Designing a minibinder against an RHS repeat-associated core domain-containing protein

A tryptophan, with its broad ring and a nitrogen that can donate a hydrogen bond, sits in a loop near the end of our target, an RHS repeat-associated core domain-containing protein from Actinomycetota.

The target's sequence is: MDDLYTRSGRLLQRSGYDLHSRSGRYLGRLQGGKVFDPDGRYCGTLVGDRIVYRTVDSAARGTVTTAPPCPPGTGPNRNGCALWGIEPPFGD

The starting binder, 89 residues long, is: SKKKRKKLIKKKKKKVKKLKLSKYIKKIADEIYDNLKHVAKNDDDIENLEYNVDEAVSAIKKISKSKASKKFIKLLKKSVKEFIKVIKQ

Folding the sequences together gives this model.
């Protein structure tokens, strides 16, 4: 299970195609290199180990999904990166 | 210097406004130029910048063939070369 990070370096927990926040809240599903929230709305694009929001990708839509919460992650956040894009809308 | 980089980005964004881009393409352009403000923390950021520009150009070509978009692509490539020169000073 390999962790992912937002553009700014916030930890995201990955289990297969499902993403959870550091606290274990379900964020959505990774499909075709893009993340869609539980309602199928675009949240970000996977580039390397980072999720970045890109307006050019924002018309994409996914399926409705669900997963239970997971245990909190203990890994550190990372530094931000210079990848083109904006911080994904994974909550405050 | 950060101040030189911010001034260059501001100058280039003014040129982008003159290109009569659609609102959607203009939002993408602003997104790209705003990202340049965060580059030059290290040499890896410079290499990623060149890669990011190629990605951005490819993405814009997929969604628009307009004369304005082609001009933006040329402006973007010039802007990045000039920005890299400023970083390396």
């Amino acid at each position: 299970m390999d962790d992912l990070y937002t553009r700014s370096g916030r930890l995201l927990q990955r289990s297969g195609y499902d993403l959870h926040s550091r606290s274990g809240r379900y964020l959505g599903r990774l499909q075709g290199g893009k993340v869609f929230d539980p309602d199928g709305r675009y949240c970000g694009t996977l580039v390397g180990d980072r999720i970045v929001y890109r307006t050019v990708d924002s018309a994409a839509r996914g399926t409705v999904t669900t997963a239970p919460p997971c245990p909190p992650g203990t890994g550190p956040n990372r530094n931000g990166c210079a990848l083109w894009g904006i911080e994904p809308p994974f909550g405050d | 210097s950060k101040k030189k980089r911010k001034k260059l980005i501001k100058k280039k964004k003014k040129k982008v406004k003159k290109l009569k881009l659609s609102k959607y393409i203009k939002k993408i352009a602003d997104e790209i130029y705003d990202n340049l403000k965060h580059v030059a923390k290290n040499d890896d950021d410079i290499e990623n910048l060149e890669y990011n520009v190629d990605e951005a150009v490819s993405a814009i070509k997929k969604i628009s063939k307009s004369k304005a978009s082609k001009k933006f692509i040329k402006l973007l490539k010039k802007s990045v070369k000039e920005f890299i020169k400023v970083i390396k000073q």

That tryptophan is the target's Trp84. Every structure and outcome here comes from computational prediction of the complex, not from measurement. Each candidate carries mutations in the binder and is compared with the parent sequence, the best design so far. At the outset, the binder has no reliably predicted position on the target.

Q: What does I28F, in the binder's second helix, do?

A: It ranks lower. An aromatic ring replaces a branched aliphatic side chain, but neither version docks convincingly, so contacts cannot tell us why. Ile28 stays.

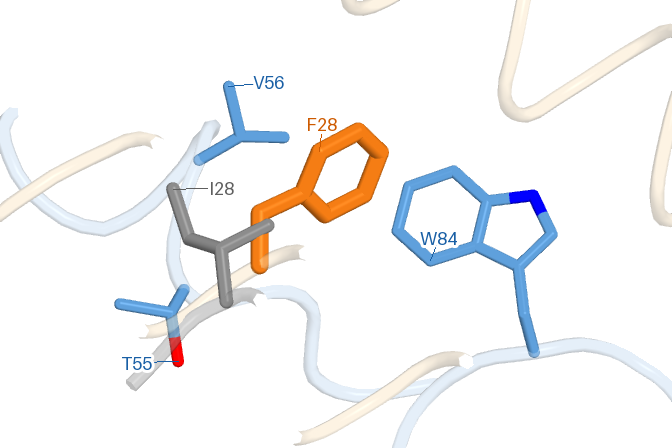
I28F beside the target's Thr55, Val56 and Trp84, with the old side chain gray, the new one orange and target residues blue. Here and below, any dashes link polar atoms that lie close in one sampled model; some don't hold up in repeat predictions, and the text doesn't count them.

Q: What about K27R in the second helix, together with D45E in the following loop?

A: The pair is predicted to be harmless but no help. Both mutations preserve charge, the binder still finds no dependable placement, and the parent sequence is unchanged.

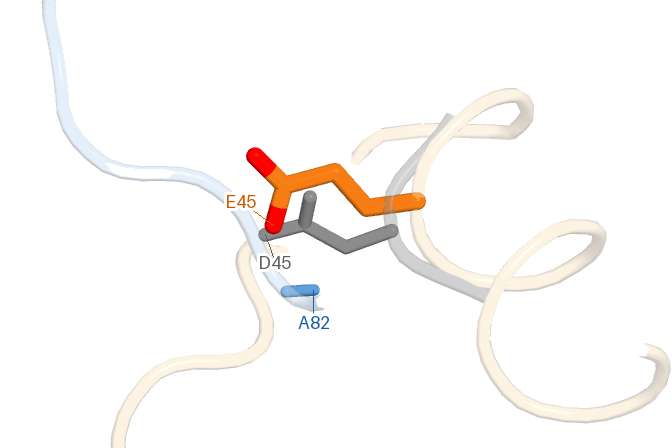
D45E near the target's Ala82.

Q: Suppose two acids are replaced, with E31R in the second helix and D45L in the loop?

A: This candidate ranks worse and is dropped. One charge is reversed and another removed, but with no trustworthy complex before or after, we cannot assign the loss to either.

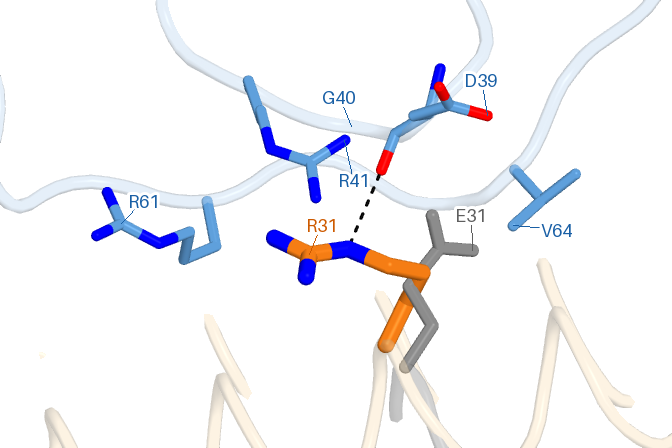
E31R with the target's Asp39, Arg41 and Arg61, the parent binder overlaid on the candidate's pose.

Q: How does N35S, also in the second helix, fare?

A: It ranks higher and is carried forward. For the first time the binder takes a well-defined position. Its Ser35 hydrogen-bonds through its backbone to the target's Arg7, and through its hydroxyl to the backbone of the target's Gly85. Serine is shorter than asparagine, which probably lets the helix lie close to the target's loop while still offering a polar partner.

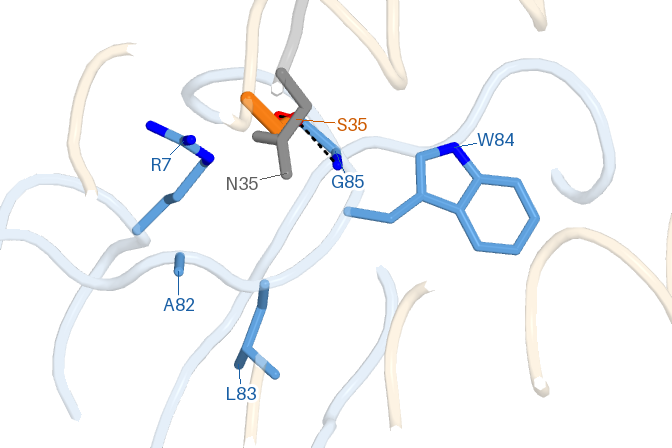
N35S among the target's Arg7, Leu83, Trp84 and Gly85.

Q: Does reversing a loop charge with D44K matter?

A: It is predicted to be tolerated, with no gain, and is not kept. Neither aspartate nor lysine at binder position 44 holds a lasting contact with the target, which may be why the charge matters so little here.

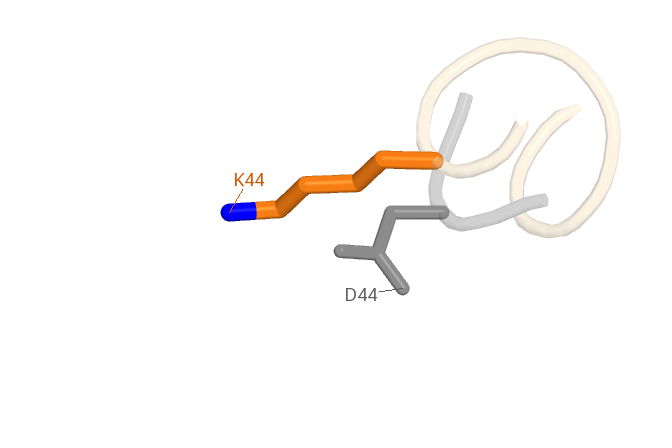
D44K, with no target residue close enough to be drawn.

Q: What happens with two phenylalanines in the second helix, Y33F and H38F?

A: The candidate ranks about level with the parent sequence, which stays. Binder position 33 makes no persistent contact either way. His38 rests against the target's Arg7, and Phe38 extends that contact to the target's Gly80 and Cys81. The binder's Asn48 also reaches the target's Leu83, but Ser35 loses its bond to the target's Gly85, so gains and losses may cancel.

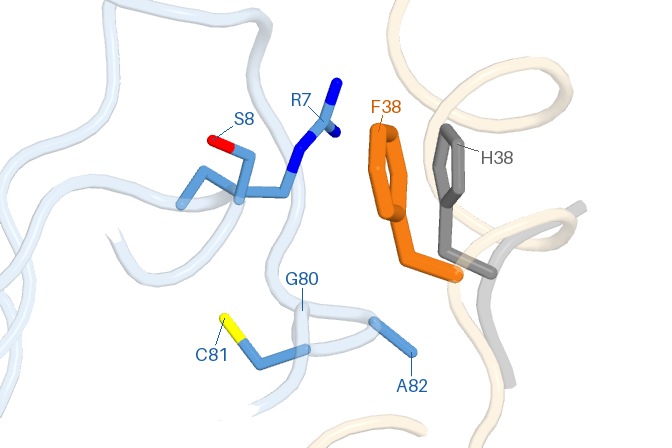
H38F with the target's Arg7, Gly80 and Cys81.

Q: E31D shortens an acid by one carbon. What follows?

A: Predicted binding is weaker, and Glu31 is retained. This binder glutamate lies against the target's Arg54 and hydrogen-bonds to the target's Trp84 and to both the side chain and backbone of its Thr55. With aspartate, the complex is no longer reliably predicted. The charge is the same, so reach is the likely difference.

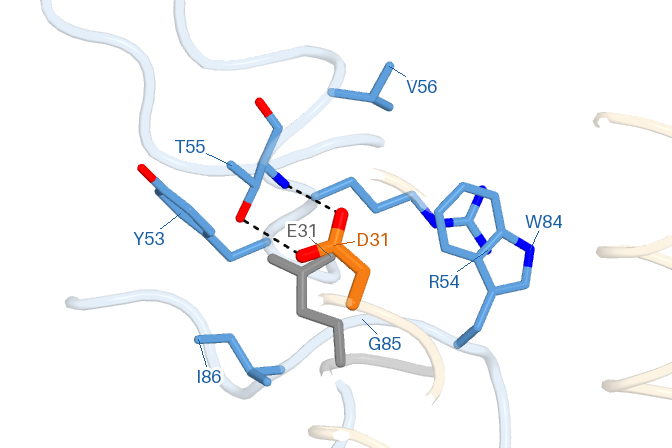
E31D with the target's Arg54, Thr55 and Trp84.

Q: And if Y24F removes a hydroxyl from the second helix?

A: The mutation is predicted to be harmless, without earning a place. The binder's Tyr24 leans on the target's Thr55, while Phe24 touches both Thr55 and Val56, and the binder's Glu31 picks up the target's Gly85. The ranking hardly moves, suggesting that the hydroxyl contributes little.

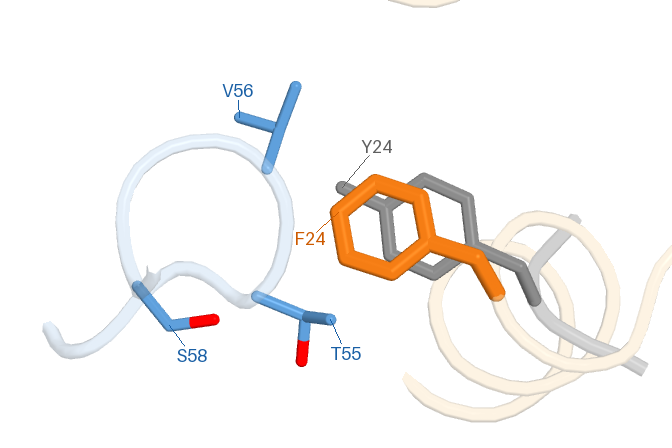
Y24F next to the target's Thr55 and Val56.

Q: How about V16A in the first helix with N52M in the third?

A: The pair ranks far higher and enters the parent sequence. Binder position 16 has no stable target contact before or after. Asn52 hydrogen-bonds to the backbone of the target's Ala82 and Trp84, whereas Met52 gives up those bonds and keeps the packing against the target's Leu83 and Trp84.

The second helix also changes its contacts. The binder's Ile28 gains the target's Trp84, Glu31 gains the target's Ile86, and Ser35 trades the backbone of the target's Gly85 for that of Leu83. The binder's Tyr24 and Ile28 both leave the target's Thr55. Closer packing around the tryptophan may explain the gain, but neither mutation can be credited alone.

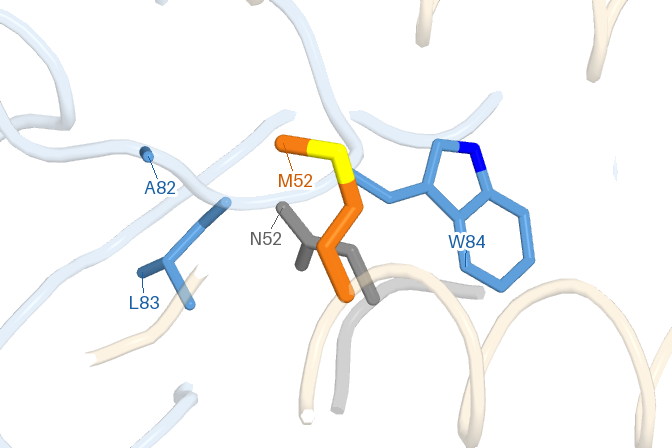
N52M beside the target's Ala82, Leu83 and Trp84.

Q: What does S69A, in the fourth helix, do?

A: It ranks far lower and is discarded. Neither residue has a sustained contact with the target, so local contacts do not explain this. Elsewhere the binder gains contacts with the target's Gly85 and Ala82, but its Glu31, Asp43 and Asp44 lose the target's Ile86, Asn79 and Gly80, respectively. The effect may be indirect, through the binder's own fold.

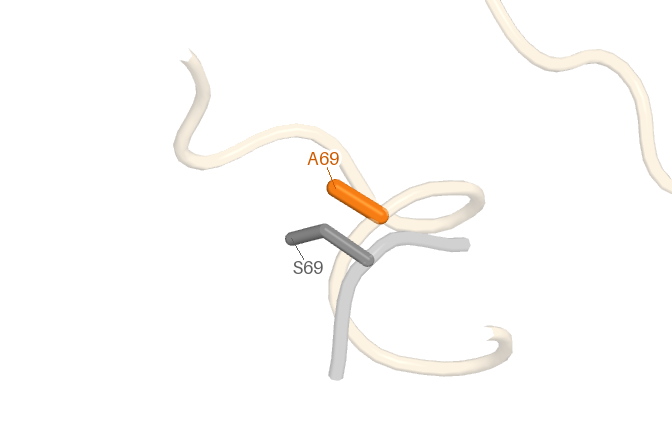
S69A, with no target residue near enough to appear.

Q: What if H38F is made alone on the present parent sequence?

A: Here it is predicted to be very damaging, so His38 stays. The histidine now hydrogen-bonds to the target's Arg7. Phenylalanine can lie against the target's Arg7, Ser8 and Gly80, but has no polar atom for that bond. The binder's loop also suffers: Asp43 and Asp45 lose backbone hydrogen bonds to the target's Asn79 and Gly80, and Asp44 leaves the target's Cys81. This arrangement seems to depend on the histidine in a way the earlier one did not.

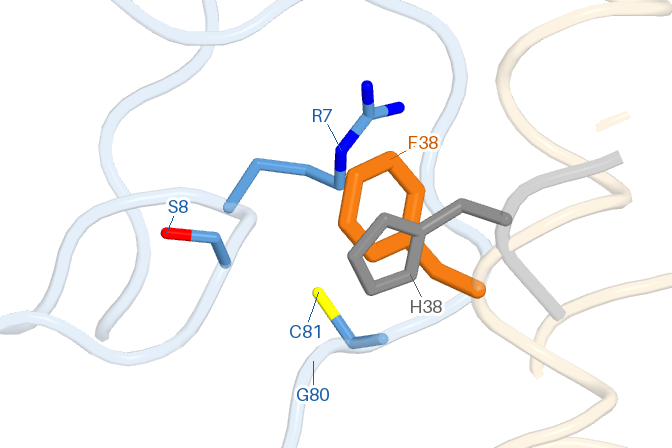
H38F against the target's Arg7, Ser8 and Gly80.

Q: How does H38F fare alongside I32L and D34E, all in the second helix?

A: Predicted binding is much weaker, and none is kept. The binder's Leu32 meets the target's Trp84 as Ile32 does, and position 34 goes from grazing the target's Ile86 to grazing its Arg7. Phe38 again loses the hydrogen bond to that arginine, and the binder's Asp43 and Asp44 let go of the target's Asn79, Gly80 and Cys81. New contacts with the target's Gly85 and Leu83 do not compensate. The pattern resembles H38F alone, so the other two mutations need not be at fault.

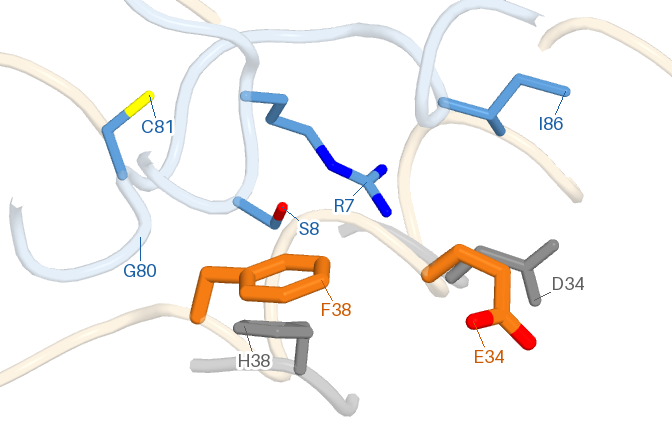
H38F and D34E near the target's Arg7, Ser8 and Ile86.

Q: What of I28F, D45W and L49K, spanning the second helix, loop and third helix?

A: They rank far worse and are dropped. In the parent sequence, Ile28 nestles against the target's Val56 and Trp84, Asp45 makes backbone-to-backbone hydrogen bonds with the target's Gly80 and Ala82, and Leu49 contacts that same alanine. The candidate has no dependable placement. Added bulk or a charge at a nonpolar contact could each be responsible.

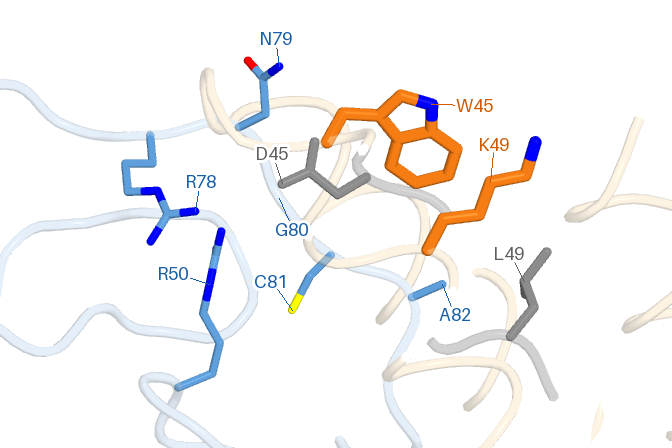
D45W and L49K near the target's Asn79, Gly80 and Ala82, the candidate overlaid on the parent's pose.

Q: Now take Y24I and H38F in the second helix, with M52N in the third. What happens?

A: The combination is predicted to be advantageous and becomes the parent sequence. The binder's Ile24 covers the target's Thr55 and Val56, where Tyr24 reaches only the valine. Phe38 leaves the target's Arg7 to lie along its Gly80, Cys81 and Ala82. Asn52 restores the hydrogen bonds to the backbone of the target's Ala82 and Trp84. The binder's Ser35 and Asp45 gain bonds to that alanine's backbone too, while Glu31, Val39 and Asp43 each give up contact with part of the target's loop.

Notice that Phe38 does badly in both candidates with Met52, and is acceptable in both with Asn52. Its value may depend on how the target's loop is held, although other mutations vary too.

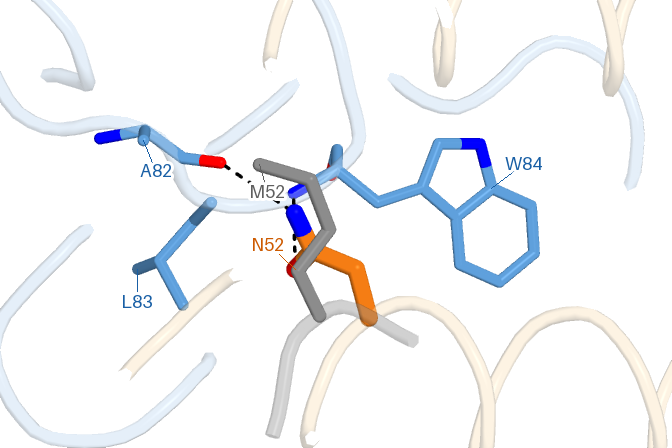
M52N with the target's Ala82, Leu83 and Trp84.

Q: How do E50D and Y51Q, neighbors in the third helix, fare?

A: They rank much lower and are not adopted. Binder position 50 has no regular target contact in either form. Tyr51, however, lies against the target's Val47 and Leu83, and glutamine holds neither. The binder's Ile24 and Ile28 also lose the target's Val56, and Ser35 its bond to the target's Arg7. Removing a ring from a hydrophobic patch is a plausible cause, though E50D may contribute.

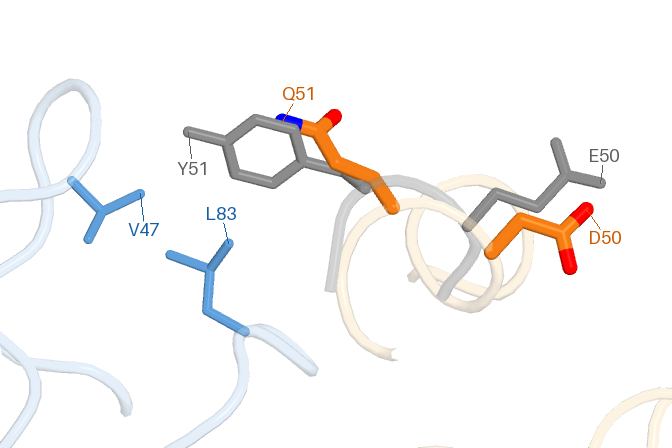
Y51Q and E50D with the target's Val47 and Leu83.

Q: What about I28M in the second helix with L49N in the third?

A: The pair is predicted to be very harmful, and the parent sequence stands. The binder's Ile28 spans the target's Val56 and Trp84, while Leu49 only brushes the target's Ala82. After mutation, the docking is uncertain. Flexible methionine may fit less well than isoleucine, or polar asparagine may unsettle the third helix.

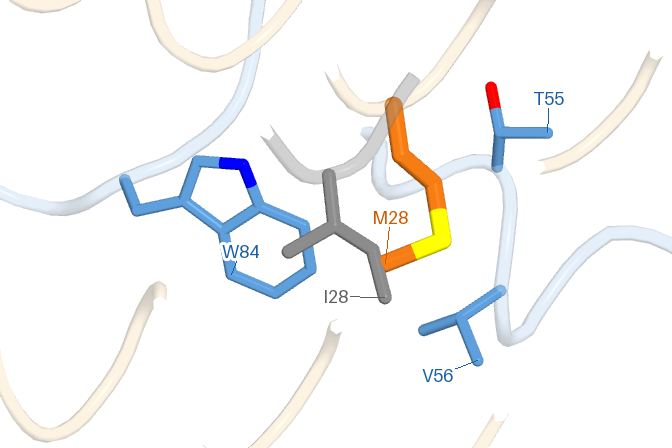
I28M beside the target's Thr55, Val56 and Trp84.

Q: Can hydrophobic side chains be exchanged, with I24L and F38L in the second helix and A56F in the third?

A: This candidate ranks far worse and is set aside. The parent's Ile24 contacts the target's Thr55 and Val56, its Phe38 covers the target's Gly80 to Ala82, and its Ala56 sits against the target's Trp84. No convincing complex survives the exchange. Shape evidently matters as well as hydrophobicity: a ring in place of alanine might crowd the tryptophan, but the three effects cannot be separated.

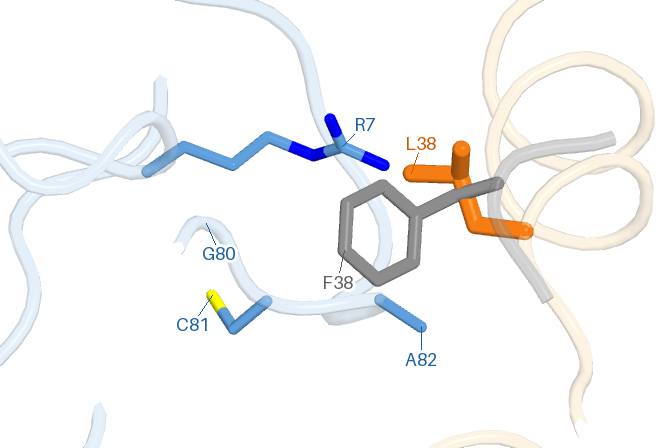
F38L near the target's Gly80, Cys81 and Ala82.

Q: What do D34E, I46V and I87V, in the second, third and fourth helices, do together?

A: Predicted binding is far weaker, so none is kept. The binder's Asp34 now forms a salt bridge with the target's Arg7, which the longer glutamate only skims. Binder positions 46 and 87 stay out of lasting contact with the target, yet Asn48 and Tyr51 lose the target's Leu83, and Tyr51 also loses its Val47. The lost bridge may matter, as may looser packing within the binder.

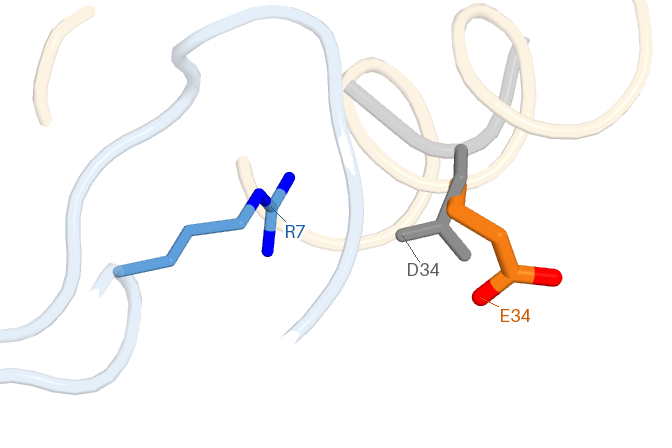
D34E and the target's Arg7.

Q: What happens with S35D in the second helix and E50D in the third?

A: The candidate ranks far lower and is rejected. The binder's Ser35 fits against the target's Ala82 and hydrogen-bonds to the target's Arg7 and the backbone of its Ala82 and Leu83, while Glu50 has no settled contact. With both mutations, the binder cannot be placed reliably. Aspartate, like the original asparagine, may be too large for position 35, though E50D is never tested alone.

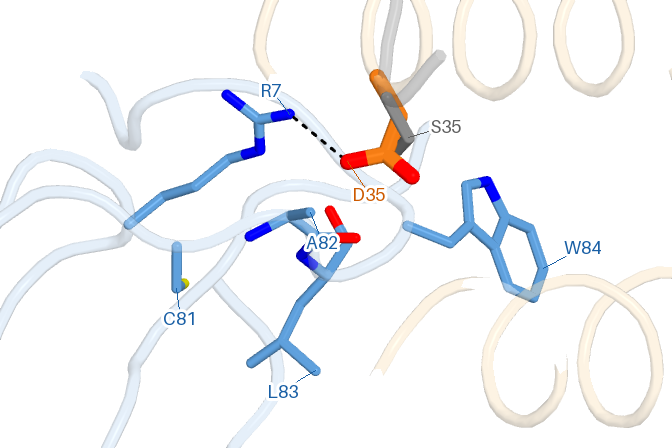
S35D among the target's Arg7, Ala82 and Leu83.

The best design overall carries V16A, Y24I, N35S and H38F, with position 52 back at asparagine. It ranks far higher than the start, and its interface is predicted with confidence.

Its sequence is: SKKKRKKLIKKKKKKAKKLKLSKIIKKIADEIYDSLKFVAKNDDDIENLEYNVDEAVSAIKKISKSKASKKFIKLLKKSVKEFIKVIKQ

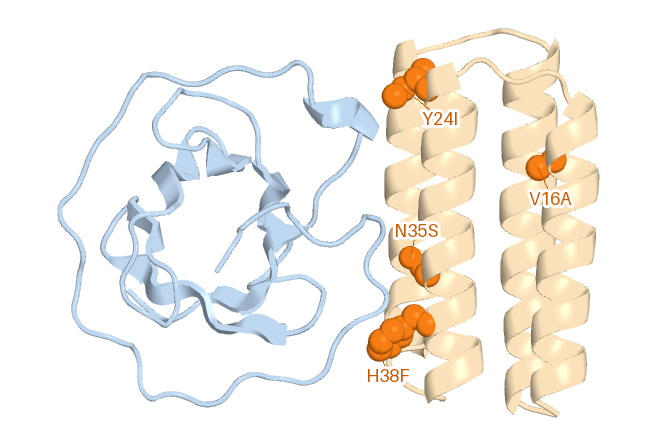
The whole final complex, with the target pale blue, the binder pale orange and side chains that differ from the start as orange spheres.

So what does this target want? The predictions favor a binder that surrounds the target's Trp84 with Ile28, Ile32, the small Ala56 and Ala59, and Glu55, which also forms a salt bridge with the target's Arg54. On either side, they favor nonpolar cover: binder Ile24 on the target's Thr55 and Val56, Tyr51 on the target's Val47 and Leu83, and, in this final setting, Phe38 along the target's Gly80 to Ala82.

They also favor polar side chains of the proper length. The clearest cases, each supported by a single mutation, are a small serine at binder position 35, against the target's loop, and a glutamate at 31, long enough to reach the target's Thr55 and Trp84. The binder's Asp45 and Asn52 bond to that loop's backbone, although methionine also serves at 52, and Asp34 pairs with the target's Arg7.

The predictions discourage shortening Glu31 and, on evidence partly from combined mutations, enlarging Ser35 or Ala56, replacing Ile28, lengthening Asp34 or removing the ring of Tyr51. They also warn against assuming that a residue away from the interface, such as the binder's Ser69, is free to change, or that a mutation behaves alike in every parent sequence.